# Fitting an antibody to a charged surface of D-ribose pyranase

How does an antibody grip a surface where charges, exposed backbone and hydrophobic side chains lie side by side? Covering a greasy patch is usually favorable, but each polar group buried along with it gives up water and needs a new partner. This site on Lacticaseibacillus D-ribose pyranase, built from helices, strands and loops, poses that problem to an antibody Fv.

Target sequence: MKKGVLLNSQISAVVADMGHWDTLGIGDLGMPVPKGTKKIDLSVKMGTPDLITVLRTTLTELEIQRVFLASEMKTENPKQLASIKKTVGDVPIVFIPQMELQDKVANTKAFVRTGEASHYSNVILESGVTF

Starting Fv: VH: EVQLVESGGGLVQPGGSLRLSCAASGFDFELFRIHWVRQAPGKGLEWVAYINPRFGTGSYADSVKGRFTISADTSKNTAYLQMNSLRAEDTAVYYCARFFVDDDDYSSQVFGYWGQGTLVTVSS VL: DIQMTQSPSSLSASVGDRVTITCRASQSIDDYLAWYQQKPGKAPKLLIYSASTRLSGVPSRFSGSRSGTDFTLTISSLQPEDFATYYCQQYYRSSPWTFGQGTKVEIK

Folding the sequences together gives this model.
Amino acid sequence: MKKGVLLNSQISAVVADMGHWDTLGIGDLGMPVPKGTKKIDLSVKMGTPDLITVLRTTLTELEIQRVFLASEMKTENPKQLASIKKTVGDVPIVFIPQMELQDKVANTKAFVRTGEASHYSNVILESGVTF
Amino acid sequence: EVQLVESGGGLVQPGGSLRLSCAASGFDFELFRIHWVRQAPGKGLEWVAYINPRFGTGSYADSVKGRFTISADTSKNTAYLQMNSLRAEDTAVYYCARFFVDDDDYSSQVFGYWGQGTLVTVSS
Amino acid sequence: DIQMTQSPSSLSASVGDRVTITCRASQSIDDYLAWYQQKPGKAPKLLIYSASTRLSGVPSRFSGSRSGTDFTLTISSLQPEDFATYYCQQYYRSSPWTFGQGTKVEIK
């Protein structure tokens, strides 16, 4: 049986394949995912699983160097922003317009769809190195 | 308030070993990397290493790779720098440090919090 | 690695003087530059980040500016407590974070 906190096979496979600068998206129910981008749909029902649960679990096995968030989150979902900031610690957060964040999804190794329903609840994680 | 306290500095011969400690308080230790920055006598500042306490992963400057190992004990809120194969050029005051995080600027990677420093002297 | 070249290495000045210290990056680093003050026997103290943003509590006589890869720390009217060594630091993207060699500001 797989040891560790992250048990999901699809996320685990993506994380194992990621190198420096590669990106992984994790987001809400409504985030558009372009054709050709791998979508890992974990949604069960509205709110389940929430963004923070999936993000925190993924970060147990993925070393990140930057996080991209929508600028709109600052005014439209400050509670979620605070939760994300607490979860990523001192990793730099880069704010870009939601439209640009959606464009970046096309370049991710995968996009993980959660049951998160709150507005602008999308993160793009950029991999760092462990050496 | 954020506090960082170094200990373990001293006099050591070339080729010897020394372990530094950085005791942290006033913040959630798992959420912030702990850095070591050194300053040779009369010289400038050099970033040495960091530890990510959440993952136990470290990063090192080229000048110390293979000789220094950084670690953390989250139960003690303490980071450690194990220094092996010490050389004269490793003589410095060693500071532990943490990034300042601006409420309005999330992109800064700047050392806002510093310990008092501990002196390591590598001499025959 | 990004090299930070700081000048002058030292200067002598009197209380009330305008002091200018420069730091040049070996490549573009956008505004990802910080300035530190260090007094003898003490740890460095962060003054300015993002090239021009003063940390809360830093006196307004300290200012930072950028022109391309050239960065300047200015002390508009030097005070007795400003005699120290000043360092720049780049933080473009990730490690390693590199510092300038330092500028010692001494009393004339």

Antibody residues carry H: or L: for the heavy or light chain, and target residues have no prefix. Numbering is sequential along each chain and follows no antibody scheme. Every structure and outcome here is computed, and none is measured.

In the starting model, H:L31, H:F32 and H:R33 gather around D90 in a target loop. H:F55 rests on the helical residues L59 and T60, H:Y106 lies against K85, I93 and F95, and L:R93 meets W21. This design is the first running best.

## H:L31V

What does H:L31V do to predicted affinity?

Result: Nothing meaningful; predicted affinity holds steady. In CDR-H1, leucine leans on K86 and shares a backbone hydrogen bond with D90. The shorter valine loses both and touches G89, while H:F99 settles against D90. The exchange appears even, and leucine stays.

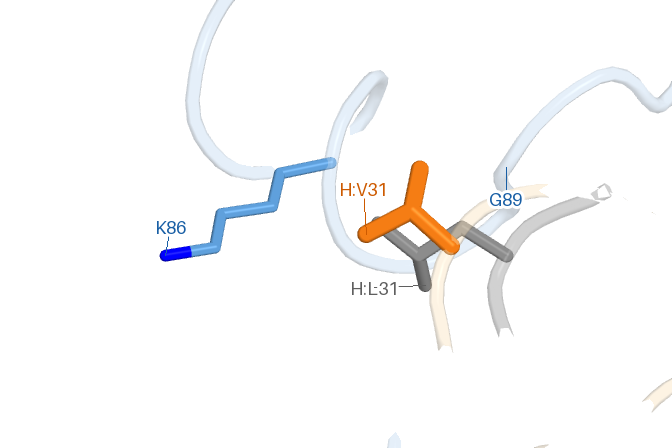
H:L31V beside K86 and G89, with the old side chain gray, the new one orange and target residues blue. Each close-up shows one of several predicted models, with close polar atoms joined by dashes; the text counts only contacts that most of the models share.

## H:R33S

How should we characterise the modelled binding of H:R33S?

Result: Modelled binding is essentially unchanged. This CDR-H1 arginine lies against D90 and forms a salt bridge with it. Serine keeps the backbone hydrogen bond to D90 and adds one from its hydroxyl, and H:F99 again closes in. These contacts may make up for the lost ion pair. The mutation is not kept.

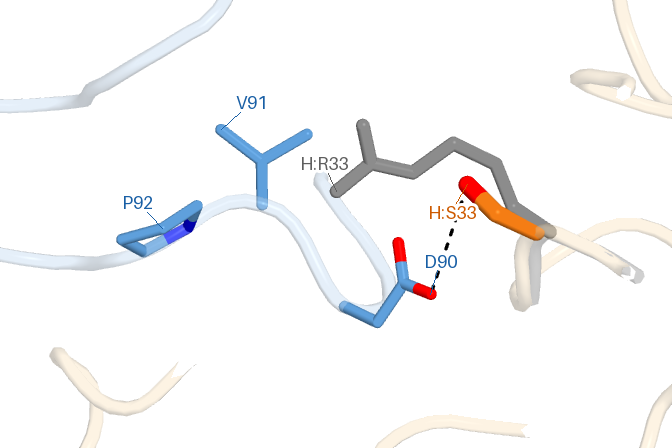
H:R33S with D90, V91 and P92.

## H:R33Y/H:R54T

Does H:R33Y/H:R54T disrupt the predicted association with the target?

Result: Yes, association is predicted to suffer. The pair removes the arginine that pairs with D90 and the CDR-H2 arginine that hydrogen-bonds to the T87 backbone. The variant cannot be placed reliably, so its contacts are unknown and neither mutation can be singled out.

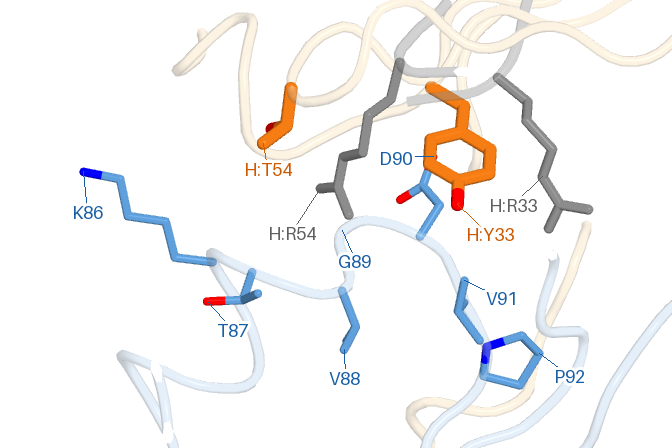
H:R33Y/H:R54T along the target stretch from K86 to P92.

## H:Y50N/H:N52R

Does H:Y50N/H:N52R show enhanced computed affinity over the running best?

Result: No, computed affinity is diminished. Both original CDR-H2 residues only graze E63. An arginine near a glutamate might look attractive, but the model finds no dependable arrangement, and contacts cannot explain the loss.

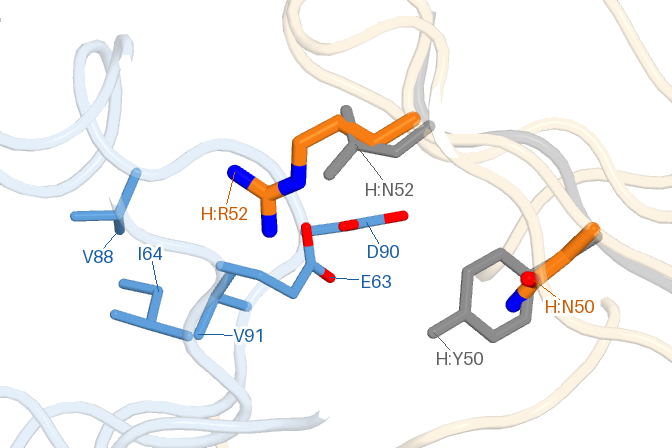
H:Y50N/H:N52R near E63, I64 and D90.

## H:F99Q

How is H:F99Q expected to bind compared with the running best?

Result: It is expected to bind far more weakly. This CDR-H3 phenylalanine only brushes D90, yet with glutamine the pose becomes uncertain. Perhaps the ring supports the antibody's own loops in a way that a flexible, polar side chain cannot. The starting design remains the running best.

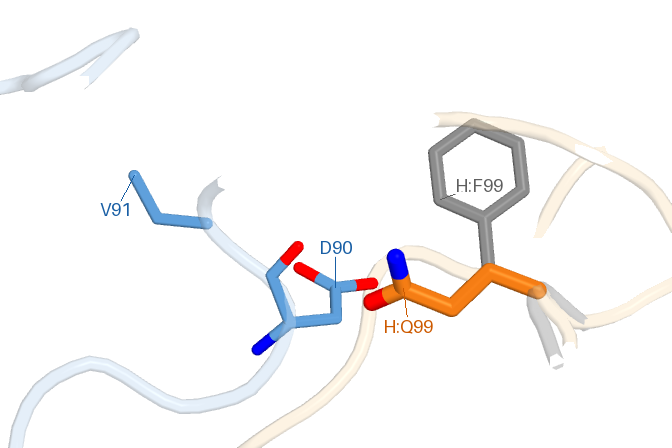
H:F99Q laid onto the earlier design's pose, beside D90 and V91.

## H:S107P/L:R93S

Can H:S107P/L:R93S be regarded as beneficial for modelled engagement of the target?

Result: Yes, it is predicted to be beneficial, and it becomes the running best. In CDR-H3, a serine that skims P92 and I93 gives way to a proline resting on D90. In CDR-L3, the new serine keeps the W21 contact and adds a hydrogen bond to H20.

The whole pose shifts. H:R33 gains a salt bridge to E63, and H:R54 bonds to the K86 backbone, although it also nears the positive R56. Hydrogen bonds from H:T57 to E63 and between the H:Y106 and I93 backbones disappear. Proline may stiffen its loop in a useful shape, but the credit belongs to the pair.

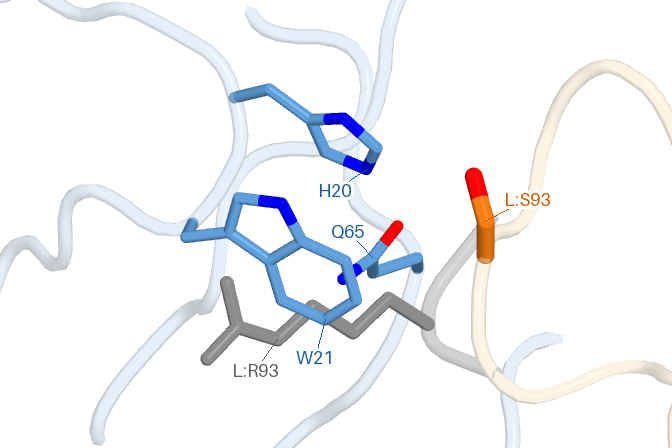
L:R93S with H20, W21 and Q65, the old binder laid onto the new pose.

## H:S108V/L:Y91D/L:Y92K

What does H:S108V/L:Y91D/L:Y92K do to predicted affinity?

Result: It raises predicted affinity, and all three mutations are carried forward. In CDR-L3, L:Y91 hardly reaches R66, whereas aspartate hydrogen-bonds to it through the backbone. L:K92 preserves the tyrosine's W21 contact and backbone bond to R66, despite bringing like charges together. In CDR-H3, H:Q109 gains a bond to the Q65 backbone, while neither H:S108 nor H:V108 holds a lasting contact. The aspartate may offset the local positive charge, but its effect is not isolated.

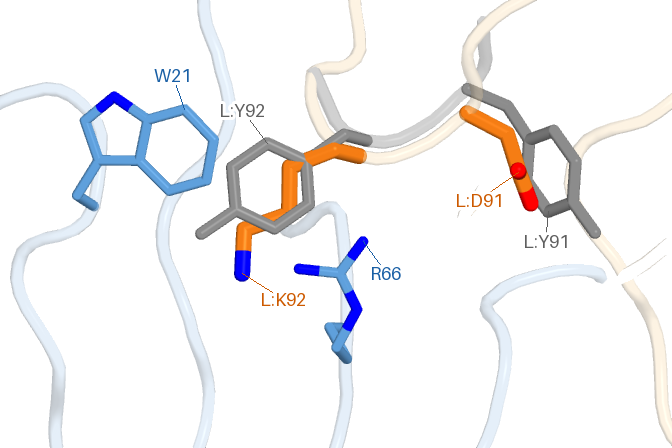
L:Y91D/L:Y92K beside W21 and R66.

## H:L31R/H:Y106V/H:Q109I

What is the modelled binding outcome of H:L31R/H:Y106V/H:Q109I?

Result: Modelled binding is about the same, so the running best stands. H:R31 keeps the backbone bond to D90 and adds contact with G89. H:V106 holds I93 but no longer reaches K85 or F95, and H:I109 stays on P92 without bonding to Q65.

Elsewhere, H:D104 pairs with K74 and H:P107 meets V91, while H:R33 and H:Y50 lose their bonds to E63 and L:K92 loses its bond to R66. Gains and losses seem to cancel.

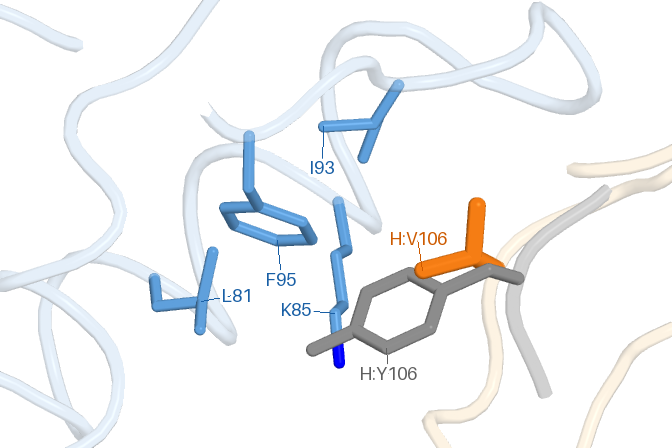
H:Y106V among L81, K85, I93 and F95.

## H:S59H/L:S93M/L:S95Y

Does H:S59H/L:S93M/L:S95Y disrupt the computed association?

Result: Yes, the computed association weakens. Two larger residues gain contacts at the target's C-terminus: H:H59 in CDR-H2 touches T130, and L:Y95 in CDR-L3 covers V129 and F131, bonding to the latter's backbone. However, L:M93 loses the hydrogen bond to H20 and most of the W21 contact. The links from H:R33 to E63, H:Q109 to Q65 and L:K92 to R66 also go. The added packing apparently fails to repay these losses.

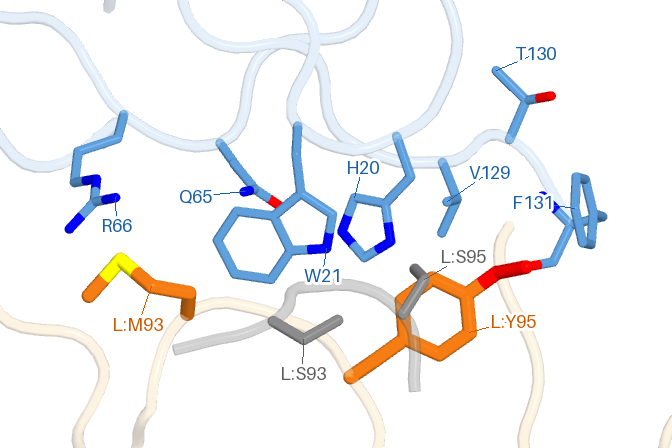
L:S93M/L:S95Y with H20, W21, V129 and F131.

## H:P107L

Is predicted affinity enhanced over the running best by H:P107L?

Result: No, predicted affinity is sharply diminished. Proline sits against D90, and with leucine no trustworthy pose emerges. Since both are nonpolar, proline's compact shape or backbone restraint probably matters more than hydrophobicity.

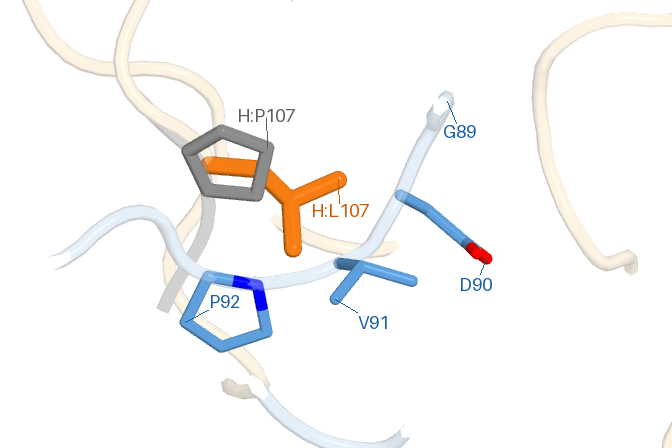
H:P107L beside the target loop from G89 to P92.

## H:Y106S

How does H:Y106S compare with the running best in modelled binding?

Result: It is modelled to bind more weakly. Tyrosine spans K85 on a helix and I93 and F95 on a strand, whereas serine makes no persistent contact. This single mutation suggests that the patch rewards nonpolar surface, some of which valine still supplies in the earlier triple variant.

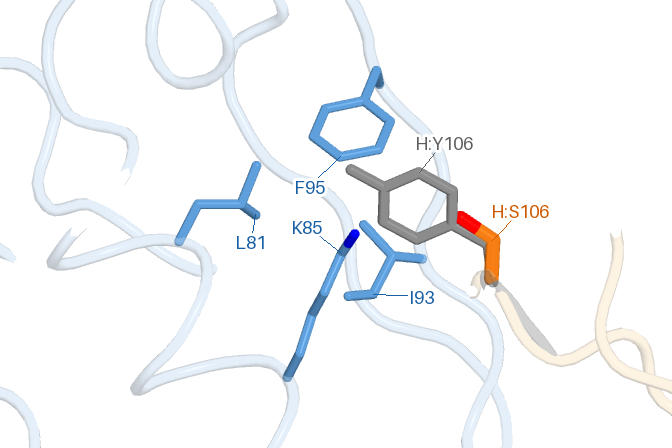
H:Y106S with L81, K85, I93 and F95.

## H:F55Y

Is H:F55Y beneficial for predicted engagement?

Result: No, it is predicted to be inconsequential. Either CDR-H2 ring lies on L59 and T60, and the added hydroxyl finds no target partner. Phenylalanine stays.

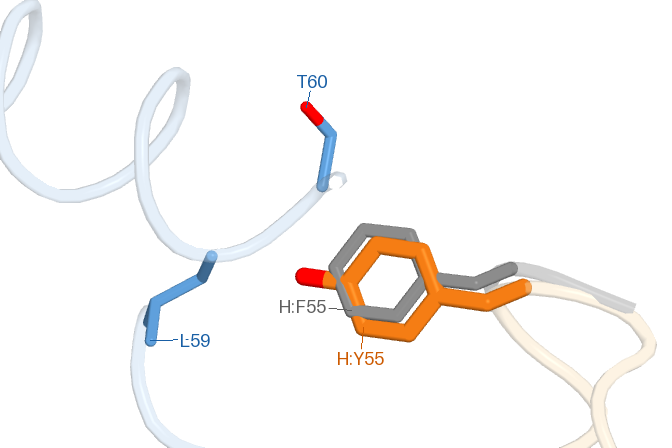
H:F55Y next to L59 and T60.

## L:Y32F/L:K92D

What does L:Y32F/L:K92D do to computed affinity?

Result: It lowers computed affinity greatly. L:Y32 in CDR-L1 both hydrogen-bonds to R66 and lies against it, while phenylalanine, lacking the hydroxyl, scarcely reaches it. L:D92 removes a like-charge pairing with R66, but loses the backbone bond to that residue and most of the W21 contact. The bond from H:Q109 to Q65 also breaks. Lysine's long hydrocarbon stem, like the original tyrosine ring, may suit W21 better than a short acid, though the two mutations cannot be separated.

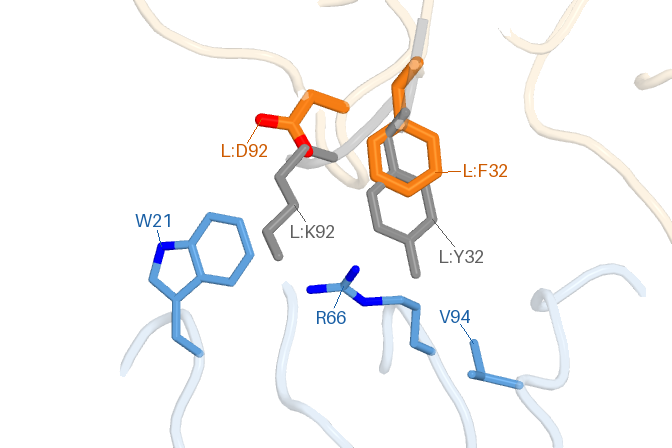
L:Y32F/L:K92D around W21, R66 and V94.

## H:Y50L/L:Y32L

How would you characterise predicted binding after H:Y50L/L:Y32L?

Result: Predicted binding is impaired. In the running best, H:Y50 hydrogen-bonds to E63 and L:Y32 to R66, which leucine side chains cannot do. H:L50 has no stable contact and L:L32 only grazes R66. Bonds from H:D104 to K85 and H:Q109 to Q65 vanish too. Tyrosine plausibly suits these charged neighbors because it offers a polar tip as well as a broad face.

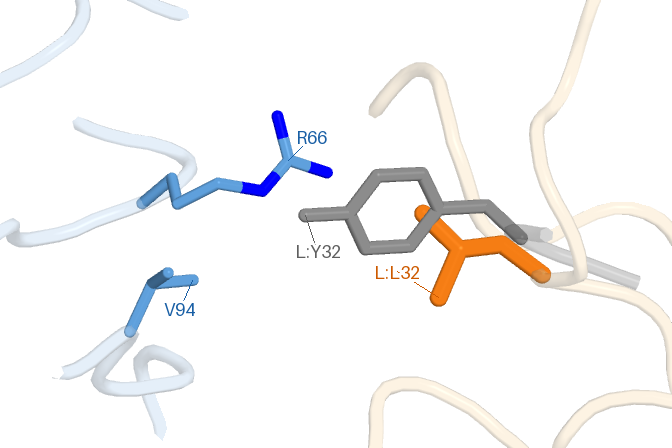
L:Y32L beside R66 and V94.

## H:R54L/H:Y106S/L:S94H

Does H:R54L/H:Y106S/L:S94H disrupt the modelled association?

Result: Yes, the modelled association is severely disrupted. Leucine cannot replace arginine's hydrogen bonds to the K86 and T87 backbone. H:S106 bonds to the I93 backbone but gives up the ring's packing. In CDR-L3, L:H94 touches Q65 and keeps a side-chain bond to it, while losing serine's backbone bond.

H:D104 gains a salt bridge to K74, but H:R33 releases E63 and H:F55 leaves T60. H:Y106S is unfavorable alone, and the larger drop here suggests that the other mutations add to the cost.

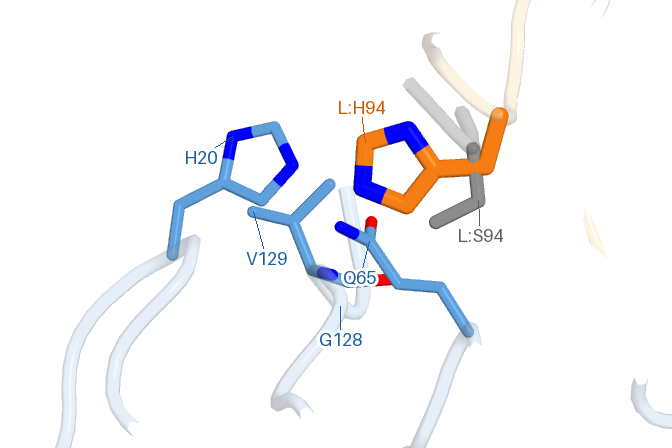
L:S94H with H20, Q65, G128 and V129.

## H:Q109G

Does H:Q109G show enhanced predicted affinity over the running best?

Result: Yes, predicted affinity is enhanced, and this variant becomes the running best. Glycine gives up glutamine's bond to the Q65 backbone and nearly all contact with P92. The gains lie elsewhere: H:Y50 presses against E63, the H:D105 backbone bonds to K85, and framework residue H:K65 bonds to the F131 backbone. Removing the side chain may give CDR-H3 room or flexibility that lets the rest of the interface settle.

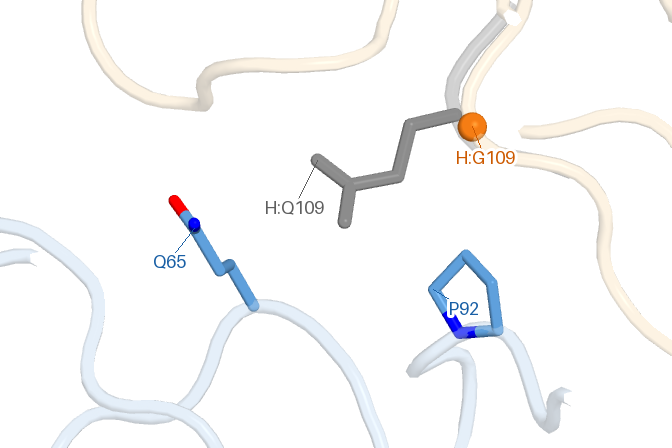
H:Q109G near Q65 and P92.

## H:Y50F/H:D104Y/L:S95P

How is H:Y50F/H:D104Y/L:S95P expected to bind relative to the running best?

Result: It is expected to bind far more weakly, and it is set aside. Without its hydroxyl, H:F50 loses the hydrogen bond and most of the packing with E63. H:Y104, like the aspartate, only skims K85. L:P95 makes closer contact with V129, but the bonds from L:S94 to Q65 and H:K65 to F131 are lost. The missing hydroxyl and a proline-constrained CDR-L3 are both plausible causes.

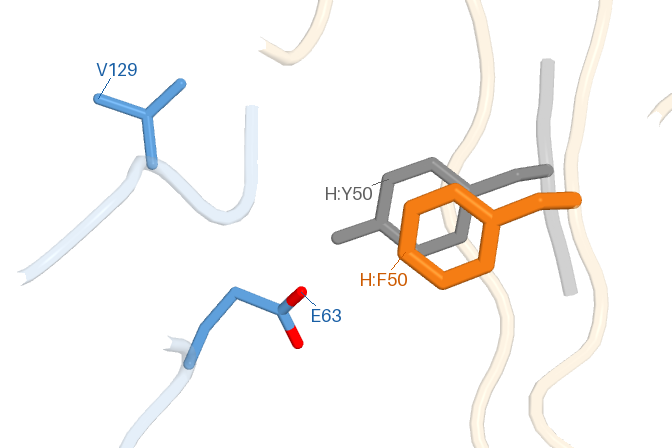
H:Y50F with E63 and V129.

## What this target asks of a binder

The best design overall carries H:S107P/H:S108V/H:Q109G/L:Y91D/L:Y92K/L:R93S. It is predicted to bind far better than the starting design, and its interface is modelled with confidence.

Final sequence: VH: EVQLVESGGGLVQPGGSLRLSCAASGFDFELFRIHWVRQAPGKGLEWVAYINPRFGTGSYADSVKGRFTISADTSKNTAYLQMNSLRAEDTAVYYCARFFVDDDDYPVGVFGYWGQGTLVTVSS VL: DIQMTQSPSSLSASVGDRVTITCRASQSIDDYLAWYQQKPGKAPKLLIYSASTRLSGVPSRFSGSRSGTDFTLTISSLQPEDFATYYCQQDKSSSPWTFGQGTKVEIK

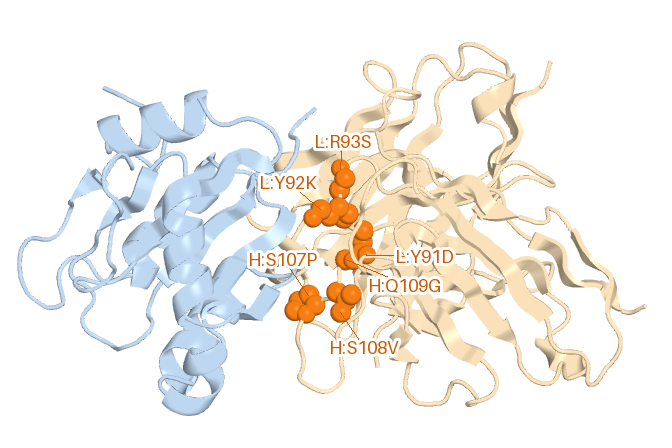
The whole final complex, with the target pale blue, the binder pale orange and side chains that differ from the start as orange spheres.

Around D90, the predictions favor a close enclosure formed by H:L31, H:F32, H:R33, H:F99 and H:P107. Single mutations support phenylalanine at H:99 and proline at H:107, while the starting design tolerates valine at H:31 and serine at H:33. Nearby, they favor a ring at H:55 for L59 and T60, nonpolar bulk at H:106 for the I93 patch, and glycine at H:109.

On the polar surface, the models favor hydrogen-bonding partners: H:Y50 for E63, H:R54 for the K86 and T87 backbone, L:Y32 and the backbones of L:D91 and L:K92 for R66, and L:S94 for Q65. Against W21, they favor a long side chain at L:92 beside a small one at L:93. These preferences rest on combined mutations and are less certain.

The predictions argue against stripping the hydroxyls from H:Y50 and L:Y32, placing glutamine at H:99 or serine at H:106, replacing H:P107 with leucine, or trading established hydrogen bonds for bulk at the C-terminus. They also caution against choosing by charge alone, since an acid beside R66 appears in a favored variant at L:91 and in a strongly disfavored one at L:92.